# An antibody against a Francisella S1 domain, variant by variant

The target was an S1 RNA-binding domain-containing protein from Francisella tularensis, possibly just one domain of it. Its site combined an acidic stretch of helix and loop with neighbouring strands and several hydrophobic side chains.

Target sequence: ALSMKQLSEDPFKNFINIHPKGSLVTGKVTKVQDNGAVVMLDEDNNIDGFIRISEISAEHTKDVRDELSEGQQVEARIINIDAKKRRNTLS

Starting antibody Fv: VH: EVQLLESGGGLVQPGGSLRLSCAVSGITSNIGKMNWVRQAPGKGLEWIGIIRNSGSTNYATWAKGRFTISRDNSKNTVYLQMNSLRAEDTAVYYCARNNTRRLRSKAMALWGQGTLVTVSS VL: DIQMTQSPSSVSASVGDRVTITCQSSPSISDYGLSWYQQKPGKAPKLLIYEASSLESGVPSRFSGSGSGTDFTLTISSLQPEDFATYYCGGYDSYTRTSTFGGGTKVEIK

Co-folded model of the target and the binder:
């Protein structure tokens, strides 16, 4: 059995235990790209997620910068967790 | 606490121009998406247009060509430039801000108190 | 521009009554684009319902929204004296990226 210390020292695994797929999380937009935005979810542990432009808007004309800006606090739902790459995909 | 305050309303003659301001206070980030909405005395709400985070705009068909929305991010202020004003433009003009935390939200979550524009000889 | 047809234009009801207000869009719109607002005389509108059925923070639970596509409904389950106001739906068209308000419904308490 894993020790309590081993479990607490993997911040990504601790994060996904608290915030599993389907969870609503809050984060801060740190980078806006043509295809989506990077959202910081846990600054202390450097855990982030990515929101694709298709998850932000179903609008005909798609420009991520129309919808959000760096520094903006957003609410998003975790739709995918890639434990091997340690990445979250958000909606 | 985020607040919106419109200013610049008043009495103007037909054919005249007027620029309204909407000051946003209490924010720690960008202004977000901002709308202008008007309401003639005793009438319903009428959407004028929106300015988005990038500065891009969209307008109601009736407003195109006469009304222009702009922003100055350094002042946290949005403007409504109204030209060729007519009596039917008499209304209370509101600015309204979309929710900035809900990514897909299109609802106007926060409203200013409004500023009255009267177009009369 | 989309059309938002709101009915009735007015309703007179007693405290405790269930009040239903409808809004029809032409063409259909996404639920994310449908919202409901309350406005009292001399005041700015106040958001009640966003995304067709989600209750805005601080709004009493007697208000609810339902519907999708072209037909949307605001329900006040038990009308209170403070609910005397005019109600508007707002619709957002993702193709034109524009919004339209319904014509409004004045709710009067007998």
């Amino acid at each position: 059995a894993l020790s309590m210390k081993q479990l607490s020292e993997d911040p990504f695994k601790n994060f996904i235990n608290i915030h599993p797929k389907g969870s609503l999380v809050t984060g801060k937009v740190t980078k806006v790209q043509d295809n989506g935005a990077v959202v910081m979810l846990d600054e202390d542990n450097n855990i982030d997620g990515f929101i694709r432009i298709s998850e932000i808007s179903a609008e005909h004309t798609k420009d991520v910068r129309d919808e959000l800006s760096e520094g903006q606090q957003v609410e998003a739902r975790i739709i995918n967790i890639d434990a091997k790459k340690r990445r979250n995909t958000l909606s | 606490e985020v607040q919106l305050l419109e200013s610049g309303g008043g009495l103007v003659q037909p054919g005249g121009s007027l620029r309204l301001s909407c000051a946003v206070s209490g924010i720690t980030s960008n202004i977000g998406k901002m709308n202008w909405v008007r309401q003639a005395p005793g009438k319903g709400l009428e959407w004028i247009g929106i300015i988005r985070n990038s500065g891009s705009t969209n307008y109601a068909t009736w407003a195109k060509g006469r009304f222009t929305i702009s922003r100055d991010n350094s002042k946290n202020t949005v403007y409504l430039q109204m030209n060729s004003l007519r009596a039917e433009d008499t209304a209370v003009y509101y600015c309204a801000r979309n929710n900035t935390r809900r990514l897909r939200s299109k609802a106007m979550a926060l409203w200013g108190q409004g500023t009255l524009v009267t177009v009369s000889s | 521009d989309i059309q938002m047809t709101q009915s009735p234009s007015s309703v007179s009801a007693s405290v405790g009554d269930r009040v239903t207000i409808t809004c029809q869009s032409s063409p259909s719109i996404s639920d994310y684009g449908l919202s409901w607002y309350q406005q009292k005389p001399g005041k700015a509108p106040k958001l009640l319902i966003y995304e067709a059925s989600s209750l805005e923070s601080g709004v009493p639970s007697r208000f609810s929204g339902s519907g999708s596509g072209t037909d949307f409904t605001l329900t006040i389950s038990s009308l209170q004296p403070e609910d005397f106001a005019t109600y508007y739906c707002g619709g957002y068209d993702s193709y034109t990226r524009t919004s339209t308000f319904g014509g409004g419904t004045k709710v009067e308490i007998k």

The structures and binding effects described here, however plausible, were predicted rather than measured. Numbering runs sequentially along each chain, and antibody residues are labelled heavy or light.

At the start, CDR-H2 lay against target Arg65 and Asp66, while CDR-H3 followed the target strand from Gln72 to Glu75. Lysines and arginines formed salt bridges with target Glu55, Glu59, Asp66 and Glu67. Each variant was built on, and compared with, the current lead, meaning the best design so far.

## CDR-H3 and its neighbouring loops

The variant combining heavy S56D, heavy L103Y and light S94W was predicted to bind far less strongly than the starting design. Heavy Ser56 had hydrogen-bonded to target Asp66, heavy Leu103 had rested on target Leu68 and Val74, and light Ser94 had grazed target Glu59. An aspartate beside Asp66 might have been repelled, but no reliable complex emerged, and the mutations could not be judged separately.

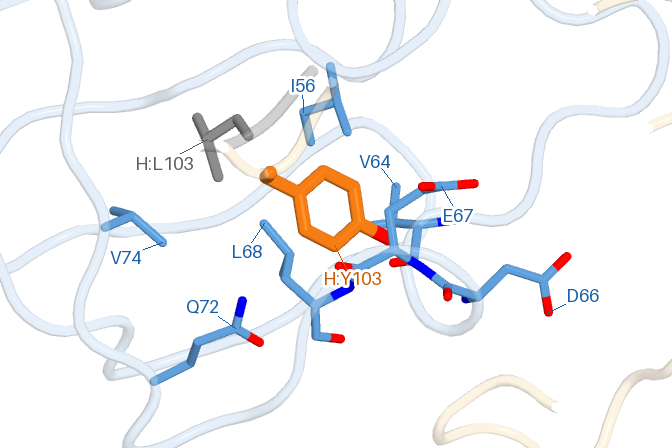
Heavy L103Y, laid onto the starting pose, with the old side chain gray, the new one orange and target residues including Leu68 and Val74 blue. Only one of the repeated predictions is pictured each time, with dashes for its possible hydrogen bonds; some don't hold up in repeat predictions, and the text doesn't count them.

Carrying heavy R102H and light S94G, the antibody formed a far weaker modelled interaction. Heavy Arg102 had only brushed target Glu75, as light Ser94 had target Glu59. Losing positive charge near an acidic surface may have mattered, but the variant could not be placed with confidence, and such faint contacts did not explain the drop.

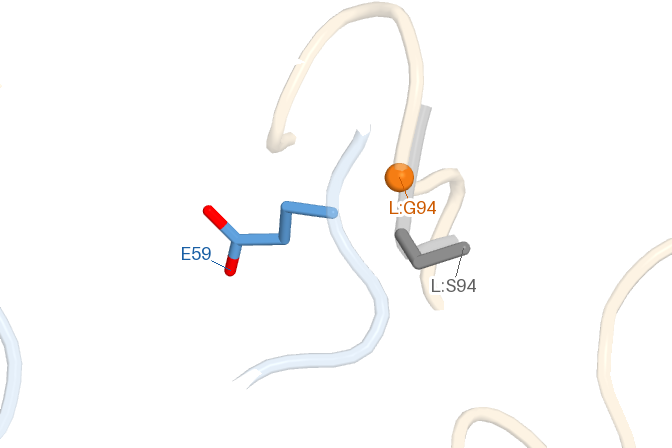
Light S94G beside target Glu59.

Modelling suggested that heavy T100S left recognition of the target about the same. Serine kept both the backbone hydrogen bond and the packing with target Gln72, so threonine's extra methyl group seemed dispensable. Heavy Lys33 gained a hydrogen bond to the backbone of target Glu67, but the mutation was not kept.

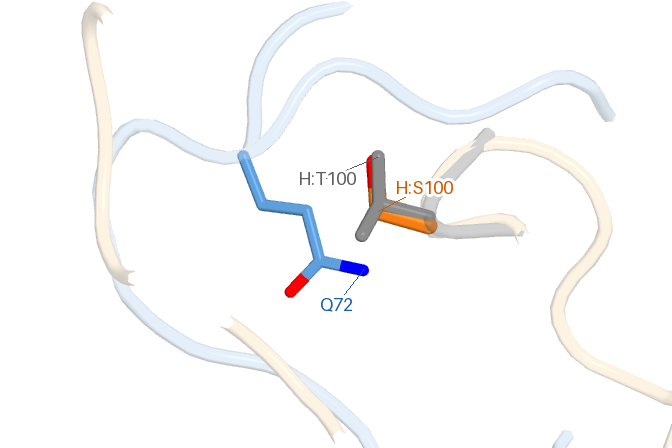
Heavy T100S beside target Gln72.

## CDR-H1, CDR-H2 and the acidic helix

The variant with heavy K33N and heavy N53K lost a great deal of predicted affinity. Heavy Lys33 in CDR-H1 had formed a salt bridge with target Glu67, while heavy Asn53 in CDR-H2 had hydrogen-bonded to target Ser69, Gln72 and the Asp66 backbone. No dependable pose was found, but the new lysine apparently could not make up for what was removed.

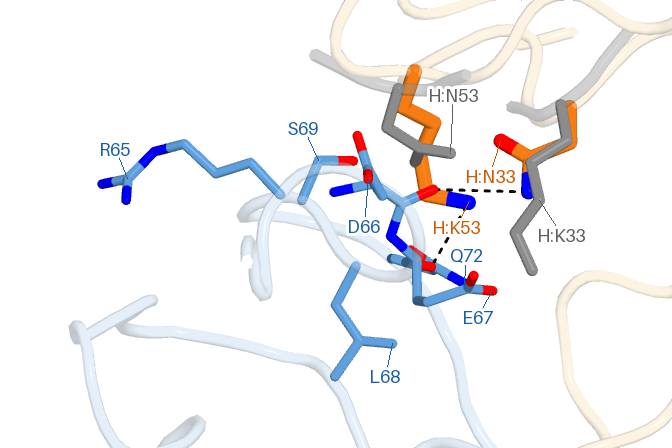
Heavy K33N and N53K near target Asp66, Glu67, Ser69 and Gln72.

With heavy S56H, the antibody was expected to attach more firmly, and this variant became the current lead. The CDR-H2 serine's hydrogen bond to target Asp66 gave way to a glancing contact, and heavy Asn30 lost its hydrogen bond to target Ser69. In return, target Glu67 gained packing from heavy Asn53 and a hydrogen bond to its backbone from heavy Lys33. The benefit may therefore have come from how the surrounding loops settled.

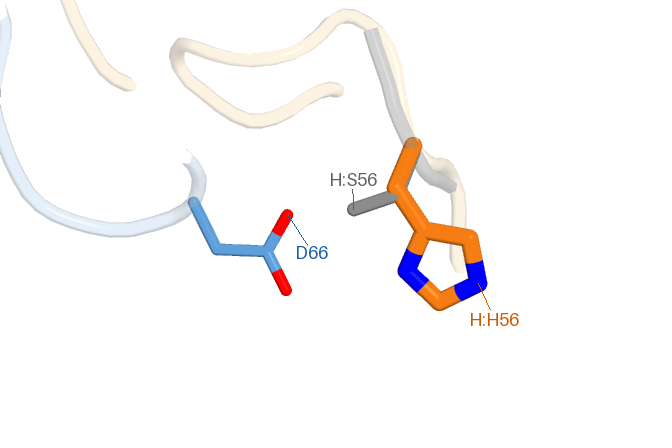
Heavy S56H beside target Asp66.

Next came heavy S54G with heavy R102T, and the prediction was sharply reduced binding. Heavy Ser54 had packed against and hydrogen-bonded to target Arg65 and Asp66, while heavy Arg102 had skimmed target Glu75. Without a trustworthy structure the cause stayed open, although a large loss had again accompanied replacement of that arginine.

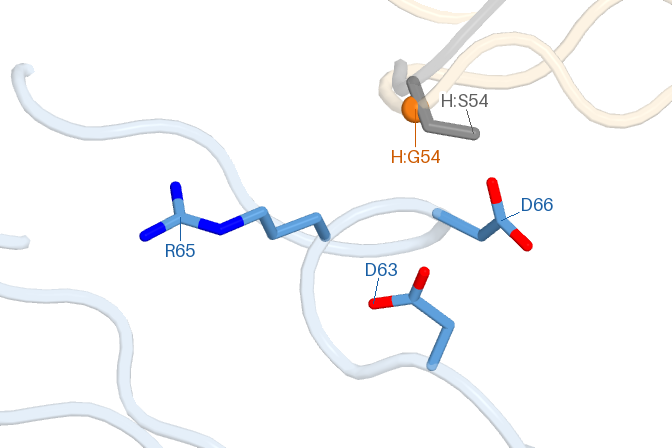
Heavy S54G near target Asp63, Arg65 and Asp66.

When heavy N53P and heavy R104K were assessed together, computed binding was stronger, and both were carried forward. Proline, which has no backbone NH or polar side chain, gave up the asparagine's hydrogen bonds but still lay against target Asp66 and Leu68. In CDR-H3, lysine traded the arginine's bonds with target Glu55 for packing on target Ser57 and Ala58 and a hydrogen bond to Ser91. Heavy Asn30 also regained its bond to target Ser69, and heavy His56 reached target Asp63. Proline may have usefully stiffened CDR-H2, though neither mutation was tested alone.

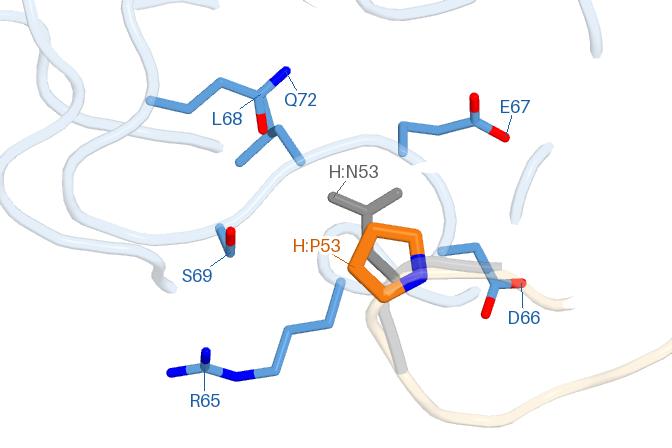
Heavy N53P near target Asp66, Leu68, Ser69 and Gln72.

## CDR-H3 along the strand and hydrophobic patch

With heavy R101E and heavy K104Q, the predicted interaction was far weaker than the current lead's. The glutamate kept the backbone hydrogen bond to target Glu75 but brought a like charge close to it, a plausible penalty. The glutamine hydrogen-bonded to the backbone of target Ala58 instead of to Ser91. Heavy His56 and Leu103 also lost some packing, and a new salt bridge from heavy Lys106 to target Glu67 evidently did not compensate.

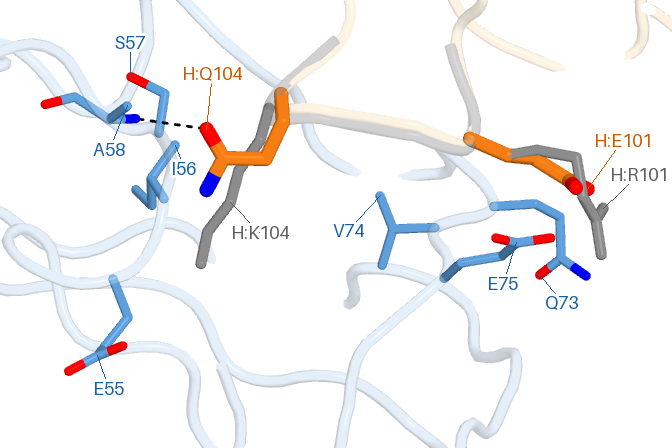
Heavy R101E and K104Q near target Ser57, Ala58, Gln73 and Glu75.

The model suggested that heavy R101I with heavy L103Y enhanced recognition, and this pair joined the current lead. Isoleucine preserved the backbone bond to target Glu75 and added packing on Val74. Tyrosine covered target Ile56, Leu68 and Val74, as leucine had, and extended to Ile51. Elsewhere, some packing was lost, while heavy Lys104 bonded to the backbone of target Glu55 and heavy Lys106 paired with target Glu67. Fuller burial of the hydrophobic patch was a likely contributor.

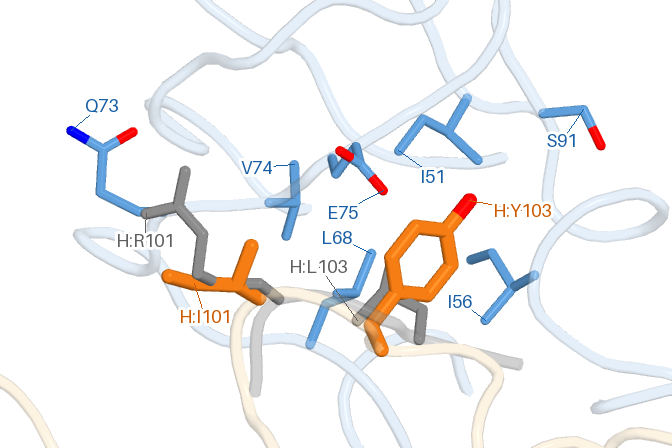
Heavy R101I and L103Y with target Ile51, Ile56, Leu68, Val74 and Glu75.

The variant with heavy T100S and heavy A107D roughly kept its predicted affinity and was set aside. Serine again preserved the contacts with target Gln72. Neither alanine nor aspartate at heavy position 107 touched the target consistently, which probably explained why the added negative charge was tolerated.

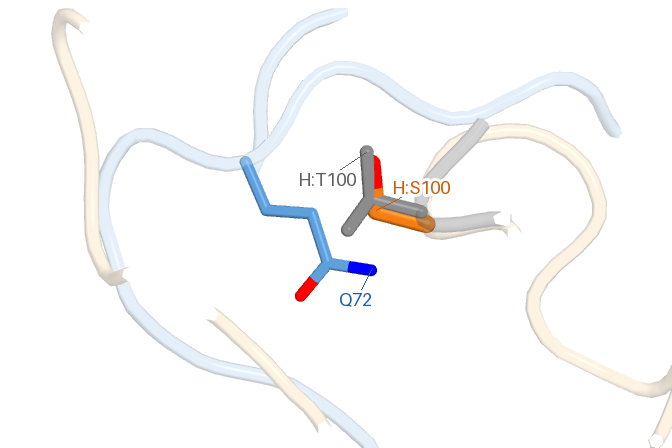
Heavy T100S next to target Gln72.

Carrying heavy R52Y and heavy I101R, the antibody was expected to attach far less firmly. In CDR-H2, tyrosine still leaned on target Asp66 but could not replace the arginine's salt bridge to Glu67. The restored heavy Arg101 kept its backbone bond but lost packing on target Val74 and Glu75. Heavy Lys106 also lost its bridge to target Glu67, so both charge pairing and packing may have contributed.

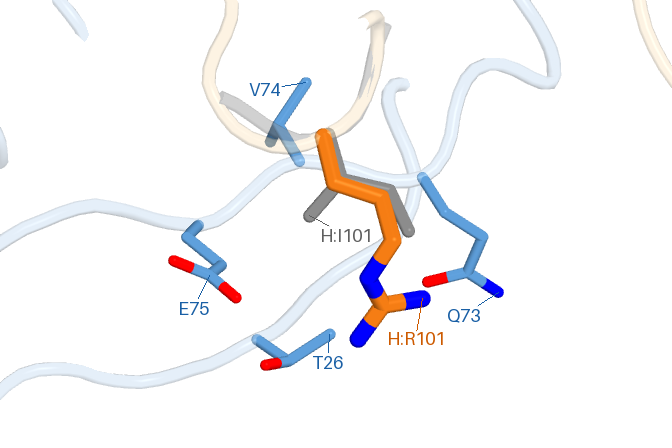
Heavy I101R near target Gln73, Val74 and Glu75.

For heavy P53A with heavy Y103V, the prediction was greatly reduced binding. Alanine recovered a backbone hydrogen bond with target Asp66, but the short valine, while touching target Glu67, Leu68 and Val74, reached neither Ile51 nor Ile56. Heavy Lys104 also lost its hydrogen bonds to target Glu55 and Ser91. A poorly covered patch, a looser CDR-H2 or both could have been responsible.

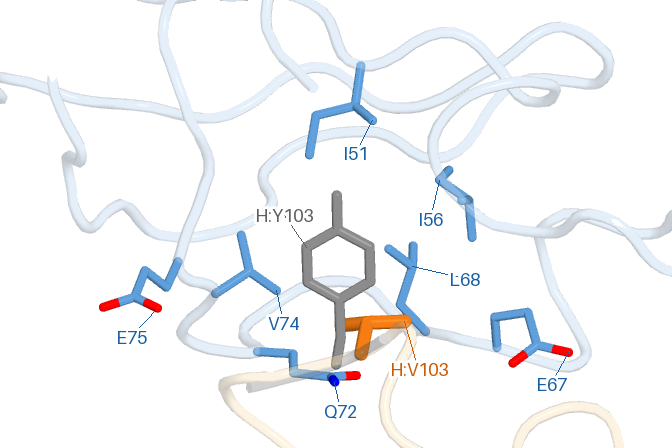
Heavy Y103V with target Ile51, Ile56, Leu68 and Val74.

## CDR-L3 and CDR-H2 at the rim

Assessed alone, light S94G gave about the same computed binding as the current lead and was not adopted. Glycine reduced the CDR-L3 packing on target Glu59 to a graze, and heavy His56 lost contact with target Asp63. This tolerance pointed to heavy R102H as the likelier cause of the earlier paired loss, although the lead had since changed.

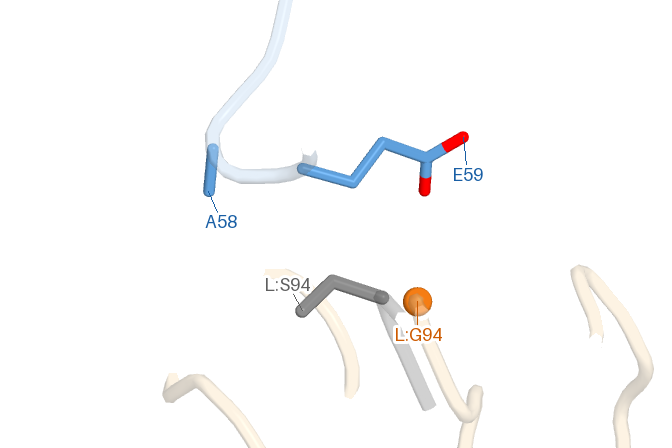
Light S94G beside target Ala58 and Glu59.

With heavy S54G and light S94T, the modelled interaction roughly matched that of the current lead, which stayed in place. Glycine kept only the backbone bond to target Arg65. Threonine added packing on target Ala58, and heavy Pro53 settled against target Glu67 and Leu68, perhaps offsetting the loss. By the same reasoning, heavy R102T became the main suspect in its earlier pairing.

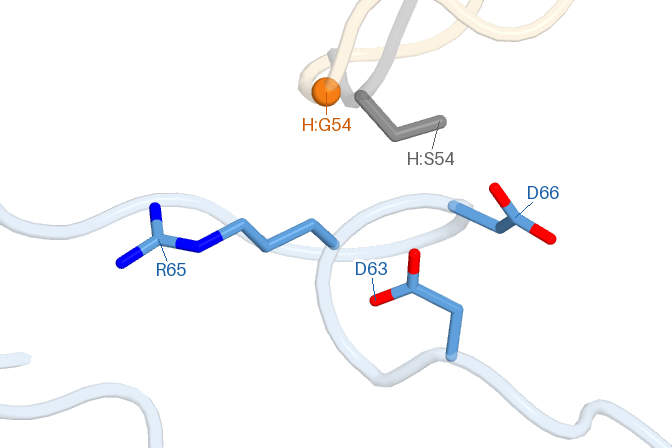
Heavy S54G with target Asp63, Arg65 and Asp66.

Modelling suggested that heavy H56R, heavy Y103L and light Y95S together hindered recognition. Arginine formed salt bridges with target Asp63 and Asp66, both already contacted by histidine, but leucine surrendered target Ile51 and Ile56. Light position 95 made no lasting contact either way. Heavy Lys104 and Lys106 also lost their respective bonds to target Glu55 and Glu67. Extra charge pairing at the rim apparently could not offset the losses around CDR-H3.

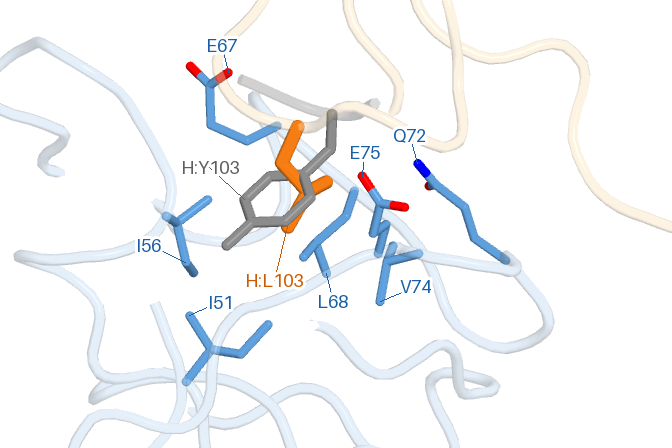
Heavy Y103L with target Ile51, Ile56, Leu68 and Val74.

The variant with light E56Q, light S94G and light Y95S gained predicted affinity and became the current lead. Light positions 56, in CDR-L2, and 95 had no stable target contact before or after, and glycine loosened the contact with target Glu59. Elsewhere, heavy Arg102 gained a salt bridge to target Glu75 and heavy Ser29 met target Gly71, while heavy Ile101 left target Val74 and heavy Lys104 lost its bond to target Glu55. Removing a negative charge may have suited the acidic site, but direct contacts at the mutated positions did not explain the gain.

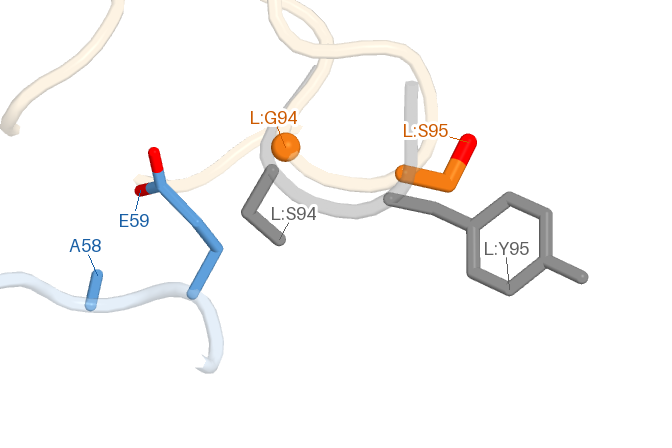
Light S94G and Y95S near target Ala58 and Glu59.

## The whole interface

That variant was the best overall, with far better predicted binding than the start. It carried heavy N53P, S56H, R101I, L103Y and R104K, plus light E56Q, S94G and Y95S.

Final sequence: VH: EVQLLESGGGLVQPGGSLRLSCAVSGITSNIGKMNWVRQAPGKGLEWIGIIRPSGHTNYATWAKGRFTISRDNSKNTVYLQMNSLRAEDTAVYYCARNNTIRYKSKAMALWGQGTLVTVSS VL: DIQMTQSPSSVSASVGDRVTITCQSSPSISDYGLSWYQQKPGKAPKLLIYEASSLQSGVPSRFSGSGSGTDFTLTISSLQPEDFATYYCGGYDGSTRTSTFGGGTKVEIK

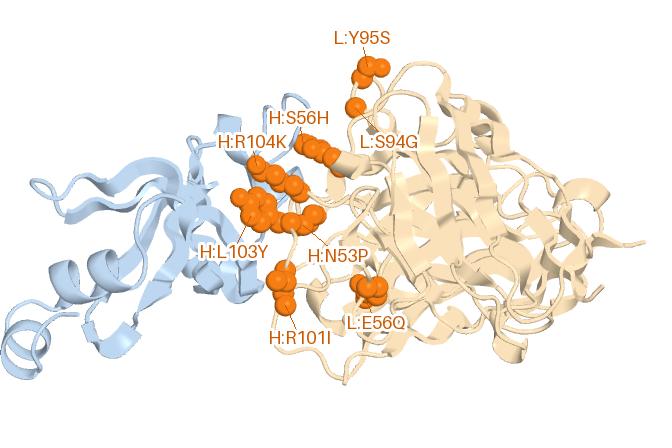
The final complex, with the target pale blue, the antibody pale orange and side chains that differ from the start as orange spheres.

The predictions favored hydrophobic coverage surrounded by positive charge. A large aromatic side chain at heavy 103 spanned target Ile51, Ile56, Leu68 and Val74, while heavy positions 100 and 101 held the target strand through backbone hydrogen bonds. Threonine or serine served at the former, and isoleucine featured in the best designs at the latter. Heavy Lys33, Arg52 and Lys106 and light Arg97 paired with the cluster of target Glu59, Asp66 and Glu67, and heavy Arg102 with target Glu75.

Histidine at heavy 56 was the only improvement isolated by a single mutation. Heavy Pro53, Ile101, Tyr103 and Lys104 and the light-chain changes were favored in combination, and heavy 54 and light 94 tolerated glycine. The losses also came from combined mutations, so the warnings remain inferences: the predictions favored avoiding acidic side chains beside target Asp66 or Glu75, smaller residues at heavy 103, and removal of the positive charges at heavy 33, 52 and 102.